What a nanobody needs against the Fido domain surface, worked through one substitution at a time

The surface covered here is mostly helical and mostly greasy: phenylalanines, alanines and an isoleucine, broken up by a glutamine, a glutamate, an asparagine and a few arginines, with a short loop carrying a tyrosine and a proline at one edge. It belongs to a Fido domain-containing protein from Agaricomycetidae, and the binder is a nanobody. Residue numbers simply count along each chain as shown, so they won't match the usual antibody schemes.

Target sequence: MAAHAPRLARLFSPTFARAINAQIVYPATSQVINPNELEFALAKPLHKAHYQLESSAADLAASLSYGIIKGHPFLDGNKRTAFFLANEYVRAQGLPGLADGGKVGCP
Starting nanobody: QVKLQESGGGLVQPGESLTLSCAVSVREFGNYIHGWYRQAPGKQREMVASILLFGSTYYLDSVKGRFTVSRDNTKNTVKLQMNSLKPEDTAIYYCNALVAEGGEVKRYWGQGTQVTVSS

The two are predicted to dock like this:
């Protein structure tokens, strides 16, 4: 059961998401073009967990990634940022994620 | 304030291995994303490998399968294992940290360590 969403909301802040995007788009500068969409996307796992008791860690991570992709909060790198945020979200809940061993193998 | 110090660079032959190490000195909370970047003469600095707060990793396509980034939270070190080195890997390698503070993302660099792969 992914009941840790409120705790994870504090760790997966807008500033953390911006740091991931900054790493991904380098040497371009990270830019948030829709800051409200960023905050909304980061709140989605909490909202989903509140209203859907059966949500898994993977379901919450998918909600997070979908919110980033759909909301397009960054100028560039939204898909890659969404993927790494979601993978980190799963790992933060004690699961291995998709990039264990240093490789990204799955969309 | 974050301070980064690289070590482990050197001169090697193609096919050999090197391990780079980065001692990370951190002073405050924040999201710390670490990476290894490289810059060859006349080229723009590029990200080679990144390791995120909870251990997700990301690699430049040309180094996938050969390089492995890792993090030891108890020793505050970030390492880059470089196997099957090629002349194309010759560059100055920089340790990098990204910290999100006060609505800004701050990027910190080490001084760099030279890796030379001679043919």
């Amino acid at each position: 059961m992914a009941a840790h969403a409120p705790r994870l909301a504090r760790l997966f802040s807008p500033t953390f998401a911006r740091a991931i995007n900054a790493q991904i788009v380098y040497p371009a500068t990270s830019q948030v073009i829709n800051p409200n969409e960023l905050e909304f996307a980061l709140a989605k796992p909490l909202h989903k967990a509140h209203y859907q008791l059966e949500s898994s860690a993977a379901d919450l991570a998918a909600s997070l990634s979908y919110g980033i992709i759909k909301g397009h909060p960054f100028l560039d790198g939204n898909k890659r940022t969404a993927f790494f945020l979601a993978n980190e979200y799963v790992r933060a809940q004690g699961l291995p994620g998709l990039a264990d061993g240093g490789k990204v193998g799955c969309p | 304030q974050v301070k980064l110090q690289e070590s482990g660079g050197g001169l090697v032959q193609p096919g050999e291995s090197l391990t780079l190490s980065c001692a990370v000195s951190v002073r405050e909370f924040g999201n710390y994303i670490h990476g290894w970047y490289r810059q060859a003469p006349g080229k723009q600095r590029e990200m080679v490998a990144s390791i995120l707060l909870f251990g997700s990793t990301y690699y430049l396509d040309s180094v996938k399968g050969r390089f492995t980034v890792s993090r030891d939270n108890t020793k505050n070190t970030v390492k880059l294992q470089m196997n099957s080195l090629k002349p194309e890997d010759t560059a100055i390698y920089y340790c990098n940290a990204l910290v999100a503070e006060g609505g800004e993302v701050k990027r910190y660099w080490g001084q760099g360590t030279q890796v030379t792969v001679s043919s």

In the starting model, CDR2 does much of the work. The binder's F54 sits against the target's F12, E88, R91 and A92, while L52 touches F84 and E88. CDR1 contributes I33, over F16, A19, I20 and Q23. CDR3 brings L98 and V105 to the A19 area, and R107 reaches Q23, A22 and Y26. Everything below, structures and outcomes alike, is computed; nobody has tested any of it at the bench. Each round is compared with the baseline, meaning the best design up to that point.

Round 1 was R107K, near the end of CDR3. R107 hydrogen-bonded to Q23 and to the backbone of A22, and packed on Y26. Scored against the target, R107K was predicted to fall below the baseline, so R107 stayed. K107 held no lasting contact, although S56 and N96 each picked up a hydrogen bond, to the backbone of E88 and to Q23. Lysine keeps the positive charge but has fewer hydrogen-bonding groups than arginine, which probably explains the loss.

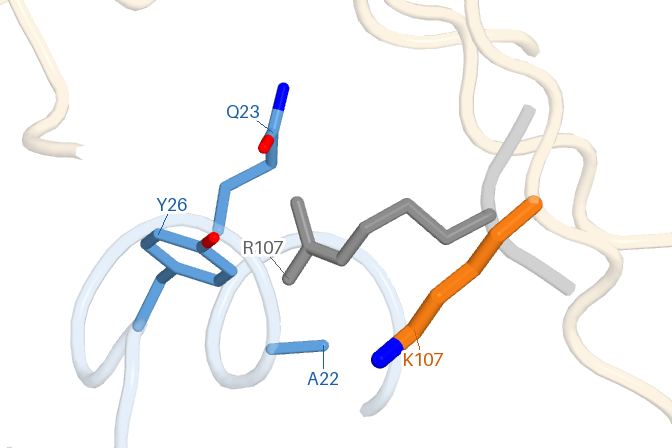
Close-up of R107K with target residues A22, Q23 and Y26; the old side chain is gray, the new one orange and the target blue. Only one of the repeated predictions is pictured each time, with dashes for its possible hydrogen bonds; the text counts only contacts that most of the models share.

Round 2 was L98Y, in the middle of CDR3, where L98 packed on A19 and Q23. Relative to the baseline, L98Y was predicted to make a poorer binder, and it was dropped. Y98 touched A22 and Q23 but no longer A19, and R107 lost its bond to the backbone of A22. A likely reason is that tyrosine sets a polar hydroxyl among small, greasy alanines.

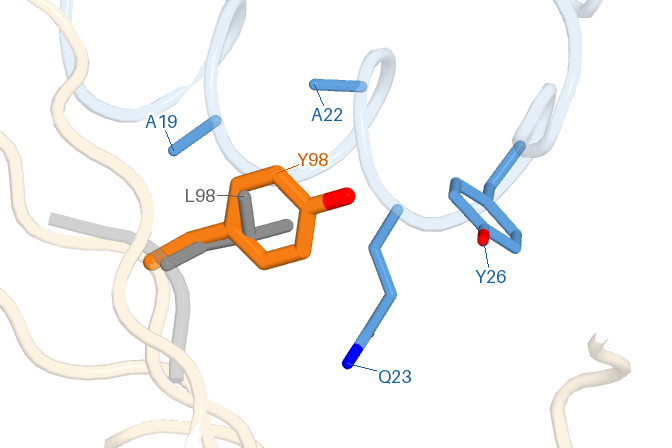
Close-up of L98Y with target residues A19, A22, Q23 and Y26.

Round 3 combined L52A, L98F and V105R. L52 packed on F84 and E88, L98 on A19 and Q23, and V105 on R18 and A19. The trio was predicted to leave the binder's hold on the target about as it was, so the baseline didn't change. A52 still met F84 and E88, and F98 covered A19 and A22, but R105 put a positive charge close to the target's R18. Elsewhere, Y37 gained a bond to the backbone of Q23, while I33 lost F16 and S56 lost its bond to N87. Gains and losses may have cancelled out, but the three can't be separated.

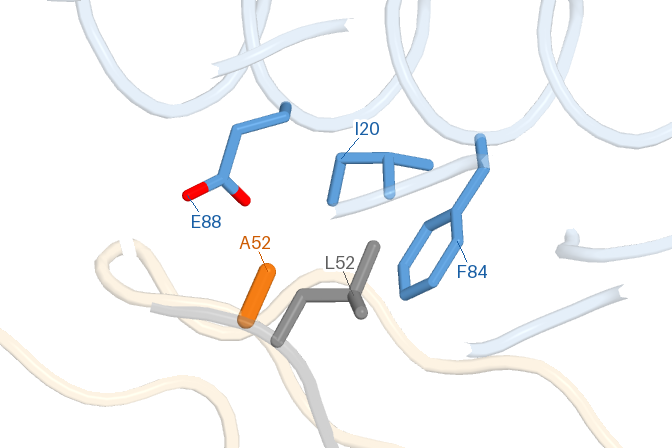
Close-up of the L52A site with target residues I20, F84 and E88.

Round 4 was S56F, in CDR2. The S56 side chain hydrogen-bonded to N87 and E88, and its backbone also bonded to E88. For S56F versus the baseline, the predicted binding advantage went to the variant, so F56 was carried forward. F56 kept the backbone bond and packed on F83, F84, N87 and E88. The side chain's hydrogen bonds were gone, but the larger aromatic surface against two phenylalanines plausibly more than paid for them.

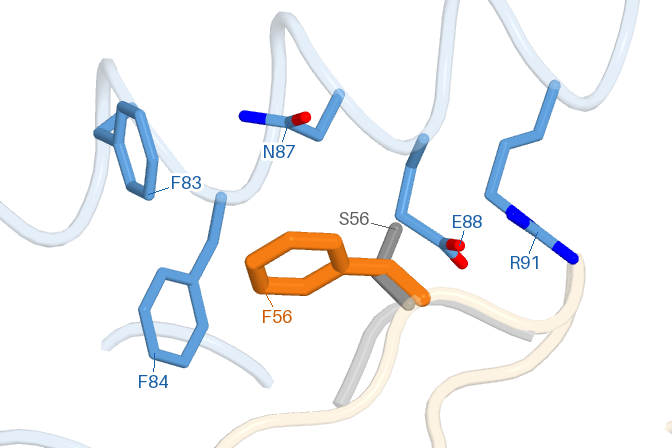
Close-up of S56F with target residues F83, F84, N87, E88 and R91.

Round 5 was F54H, also in CDR2. In the new baseline F54 packed on L11, F12, F16, E88, R91, A92 and L95, with a backbone bond to E88. The thing to know about F54H is that it was predicted to weaken the interaction severely, and F54 stayed. The model found no binding arrangement it could trust, so there are no new contacts to read. Histidine is more polar than phenylalanine, a likely handicap in such a greasy spot.

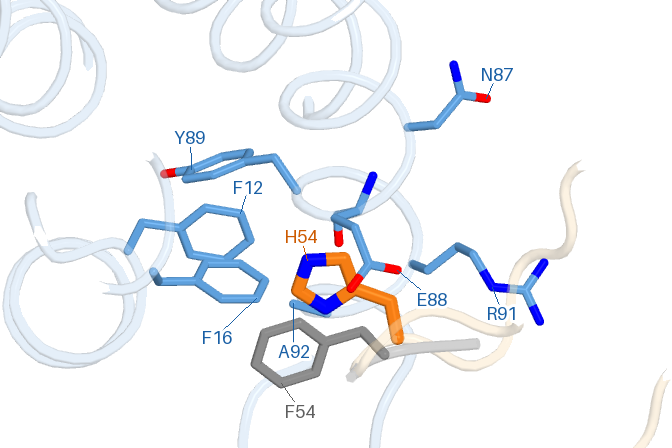
Close-up of F54H, laid onto the earlier design's pose, with target residues including F12, F16, E88, R91 and A92.

Round 6 was F54W, at the same position and with the same starting contacts. The interface after F54W was predicted to be less stable, and the baseline held. W54 touched F12, F16, L95 and V104 and hydrogen-bonded to E88, but L53 and G55 lost their backbone bonds to E88. F56 moved onto R91, A92 and L95. Tryptophan is greasy enough, so its extra size is the likelier problem.

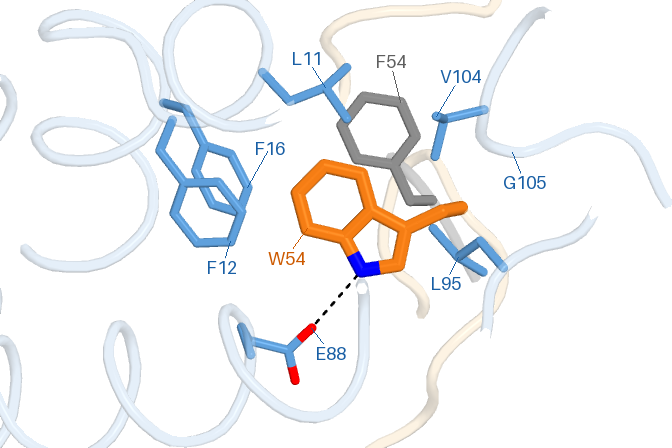
Close-up of F54W, with the old binder laid onto the new pose, showing target residues including F12, F16, E88, L95 and V104.

Round 7 was E104A, in CDR3, where E104 made only slight contact with T15 and R18. Scored against the target, E104A was predicted to land far below the baseline, and E104 was kept. No dependable pose came out of the model. Alanine removes a negative charge near R18, which may matter, but such slight contacts don't really explain a drop this large.

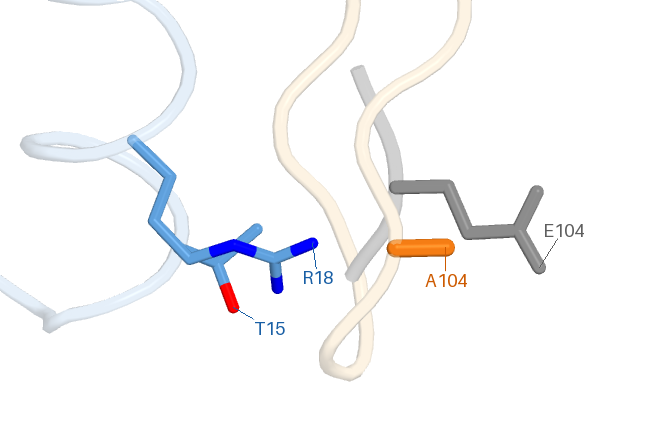
Close-up of E104A with target residues T15 and R18.

Round 8 was L52F, in CDR2, where L52 packed on I20, F84 and E88. Relative to the baseline, L52F was predicted to make a better binder, and F52 was carried forward. F52 touched the same three residues. Around it, Y37 bonded to the backbone of Q23, and N96 and R107 both bonded to Q23, while I33 lost F16. A plausible reason is the larger aromatic surface offered to I20 and F84.

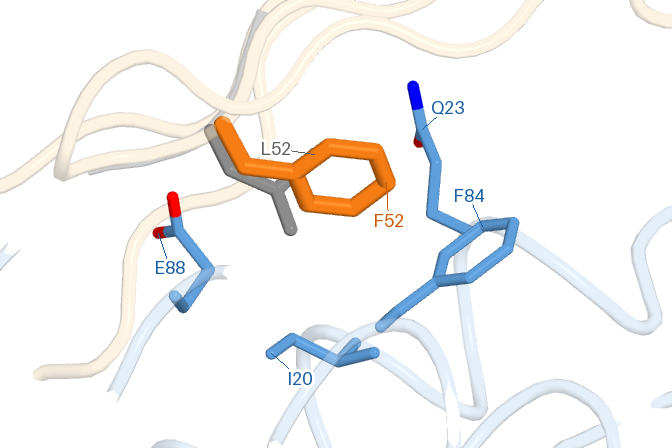
Close-up of L52F with target residues I20, Q23, F84 and E88.

Round 9 was F56V, taking the place of the F56 that packed on F83, F84, N87 and E88. F56V was predicted to leave the binder's hold looser than the baseline's, so F56 stayed. V56 kept the backbone bond to E88 and touched F84, N87, E88 and R91, but the whole pose shifted and F54 came away from F12 and F16. Valine has neither an aromatic ring nor a side chain that can hydrogen-bond, which may be why it did worse here.

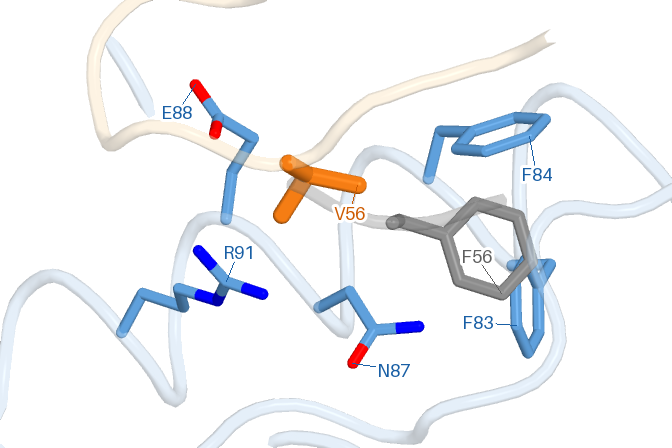
Close-up of F56V with target residues F83, F84, N87, E88 and R91.

Round 10 combined I33V, L53T and R107K. I33 packed on A19, I20 and Q23; L53 packed on F16 and V104, with a backbone bond to E88; R107 had its bonds to A22 and Q23 and its contact with Y26. For the trio versus the baseline, the predicted binding advantage went heavily to the baseline, which stood. Again there was no trustworthy pose. R107K had already looked harmful alone, but how much the other two added is unknown.

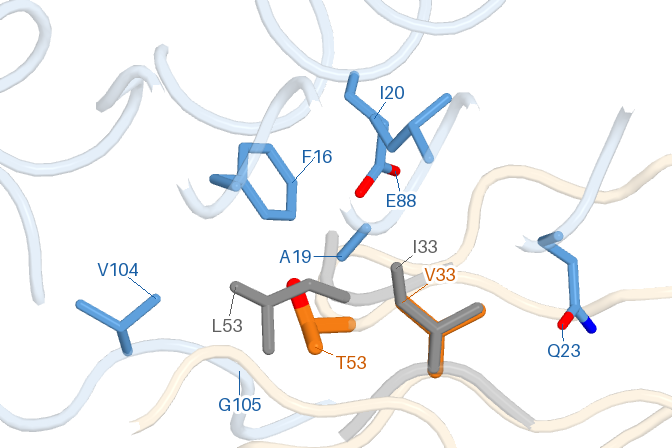
Close-up of I33V and L53T, laid onto the earlier design's pose, with target residues including F16, A19, I20, Q23 and E88.

Round 11 was F56Y, with F56 still packed on F83, F84, N87 and E88. F56Y was predicted to leave the interaction about as strong as before, so F56 stayed as the baseline residue. Y56 lost F83 but kept F84, N87, E88 and the backbone bond, and F54's backbone gained a bond to R91. Tyrosine keeps the aromatic ring, which fits the near-identical result.

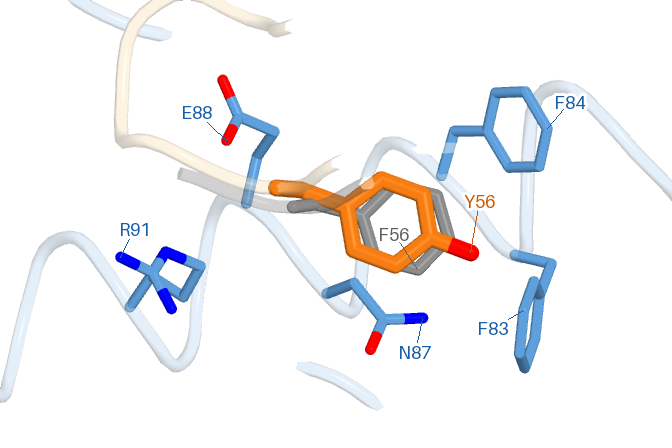
Close-up of F56Y with target residues F83, F84, N87, E88 and R91.

Round 12 was L98T, in CDR3, where L98 now packed on A19, A22 and Q23. The interface after L98T was predicted to be less stable, and L98 was kept. T98 touched only A19, and F54 lost F16. Threonine is smaller and more polar than leucine, so it probably covers this greasy patch less well.

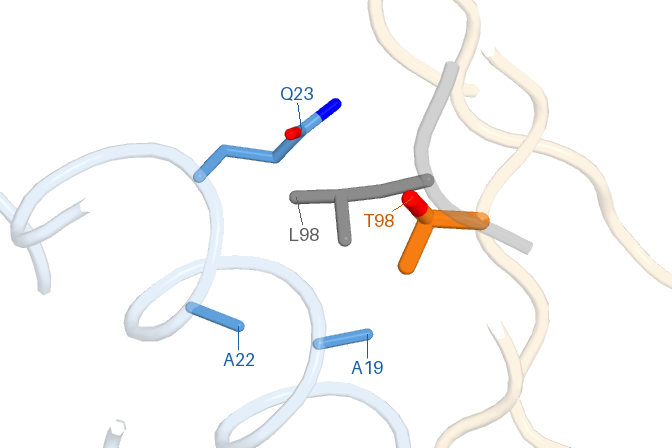
Close-up of L98T with target residues A19, A22 and Q23.

Round 13 combined F52I, L53R and E101I. F52 packed on I20, F84 and E88, L53 on F16 and V104 with its backbone bond to E88, and E101 had no lasting contact. Scored against the target, the trio was predicted to fall far below the baseline, which was unchanged. I52 kept only E88, R53 kept only F16 and lost the backbone bond, and I101 touched nothing. Y37 also let go of Q23. Losing the aromatic ring at 52 may have contributed, but the round can't assign blame.

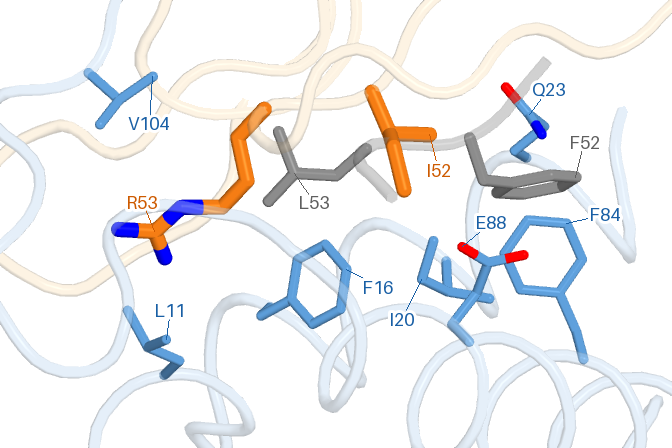
Close-up of F52I and L53R with target residues including F16, I20, Q23, F84 and E88.

Round 14 was N31D, in CDR1, where N31 had no steady contact with the target. Relative to the baseline, N31D was predicted to make a poorer binder, and N31 stayed. D31 made no steady contact either, but F54 lost F12 and F16 while I33 gained F16. The contacts show what was lost, not why a new negative charge here would cause it.

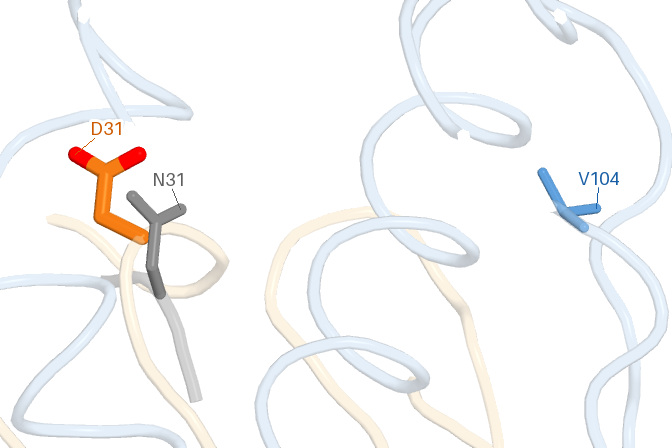
Close-up of N31D with target residue V104.

Round 15 was F54S. F54 packed on L11, F12, F16, E88, A92, L95 and V104, with its backbone bond to E88. F54S was predicted to leave the binder's hold far looser than the baseline's, so F54 remained. The model gave no reliable pose. Serine is small and polar, and probably can't replace that much greasy contact.

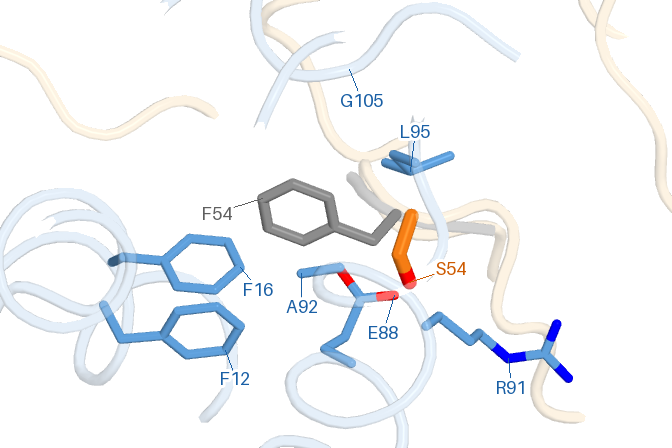
Close-up of F54S, laid onto the earlier design's pose, with target residues including F12, F16, E88, R91 and A92.

Round 16 combined N31W, F52I and F56L. N31 had no steady contact, F52 packed on I20, F84 and E88, and F56 covered F83, F84, N87 and E88. For the trio versus the baseline, the predicted binding advantage was strongly with the baseline, so none was kept. W31 did reach T15, F16 and A19, but L56 held only E88 and lost its backbone bond, and Y37 lost Q23. Two aromatic rings disappeared from CDR2 at once, a plausible cause, though not an isolated one.

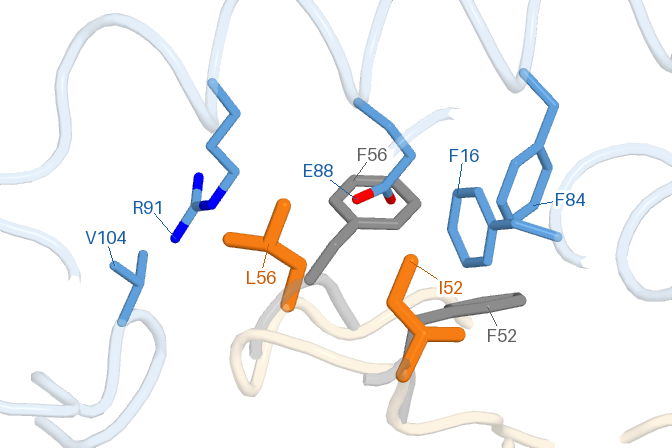
Close-up of F52I and F56L, with the old binder laid onto the new pose, showing target residues including F16, F84, E88 and R91.

Round 17 combined L53V, F56S and G103D. L53 packed on F16 and V104, F56 on F83, F84, N87 and E88, and both had backbone bonds to E88; G103, in CDR3, had a backbone bond to R18. The thing to know about this trio is that it was predicted to strengthen the interaction, and all three were carried forward. V53 kept F16 and its backbone bond. S56 packed on F84 and E88 and hydrogen-bonded to N87 and E88, and D103 kept the backbone bond to R18. Y58 also gained a bond to R80. An acidic residue near R18 makes sense on charge, but the gain belongs to the set.

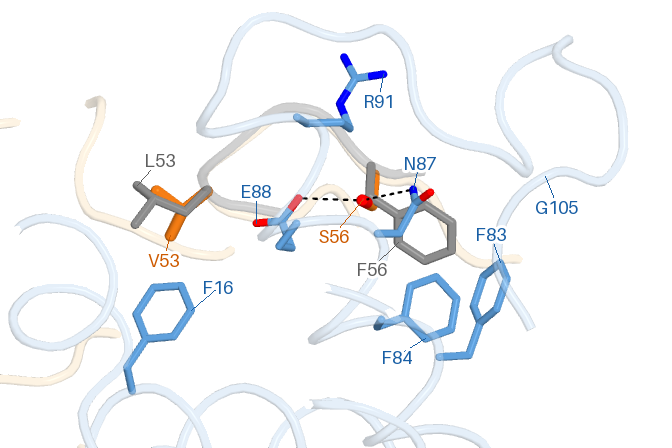
Close-up of L53V and F56S with target residues including F16, F83, F84, N87, E88 and R91.

That trio gave the best design of the run. It differs from the start by L52F, L53V and G103D, with position 56 back to serine, and it is predicted to bind far better than the start, with a confidently modelled interface.

Final nanobody: QVKLQESGGGLVQPGESLTLSCAVSVREFGNYIHGWYRQAPGKQREMVASIFVFGSTYYLDSVKGRFTVSRDNTKNTVKLQMNSLKPEDTAIYYCNALVAEGDEVKRYWGQGTQVTVSS

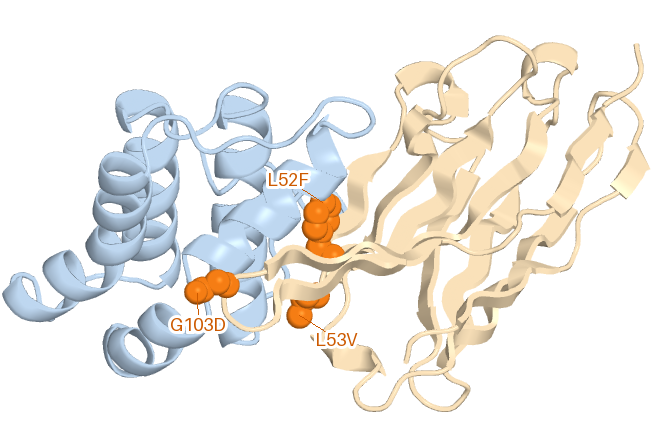
The whole final complex, target pale blue and binder pale orange, with the side chains that differ from the start as orange spheres.

So what does this target want? First, the predictions favor phenylalanine at 54, set among F12, F16 and A92: histidine, serine and tryptophan all lost out, so avoid polar replacements and extra bulk. At 52 they favor phenylalanine against I20 and F84. Isoleucine appeared there only in combinations that did badly, so that warning is softer.

Position 56 accepts two solutions: an aromatic residue over F84, or a serine that hydrogen-bonds to N87 and E88. Valine did worse, and leucine was in a losing trio. At 53, valine came with a gain, while threonine and arginine came with losses, always in company, so a modest greasy residue is a reasonable but unproven choice.

In CDR3, keep arginine at 107 for Q23 and the backbone of A22, since lysine is a poor stand-in. Keep leucine at 98 over the alanines; tyrosine and threonine did worse, and phenylalanine was tolerated only as part of a trio. Keep E104 even though its contacts don't explain its importance. Aspartate at 103 suits the neighborhood of R18, but was never tried alone. Finally, leave N31 as it is: a position with no steady contact can still matter in the predictions.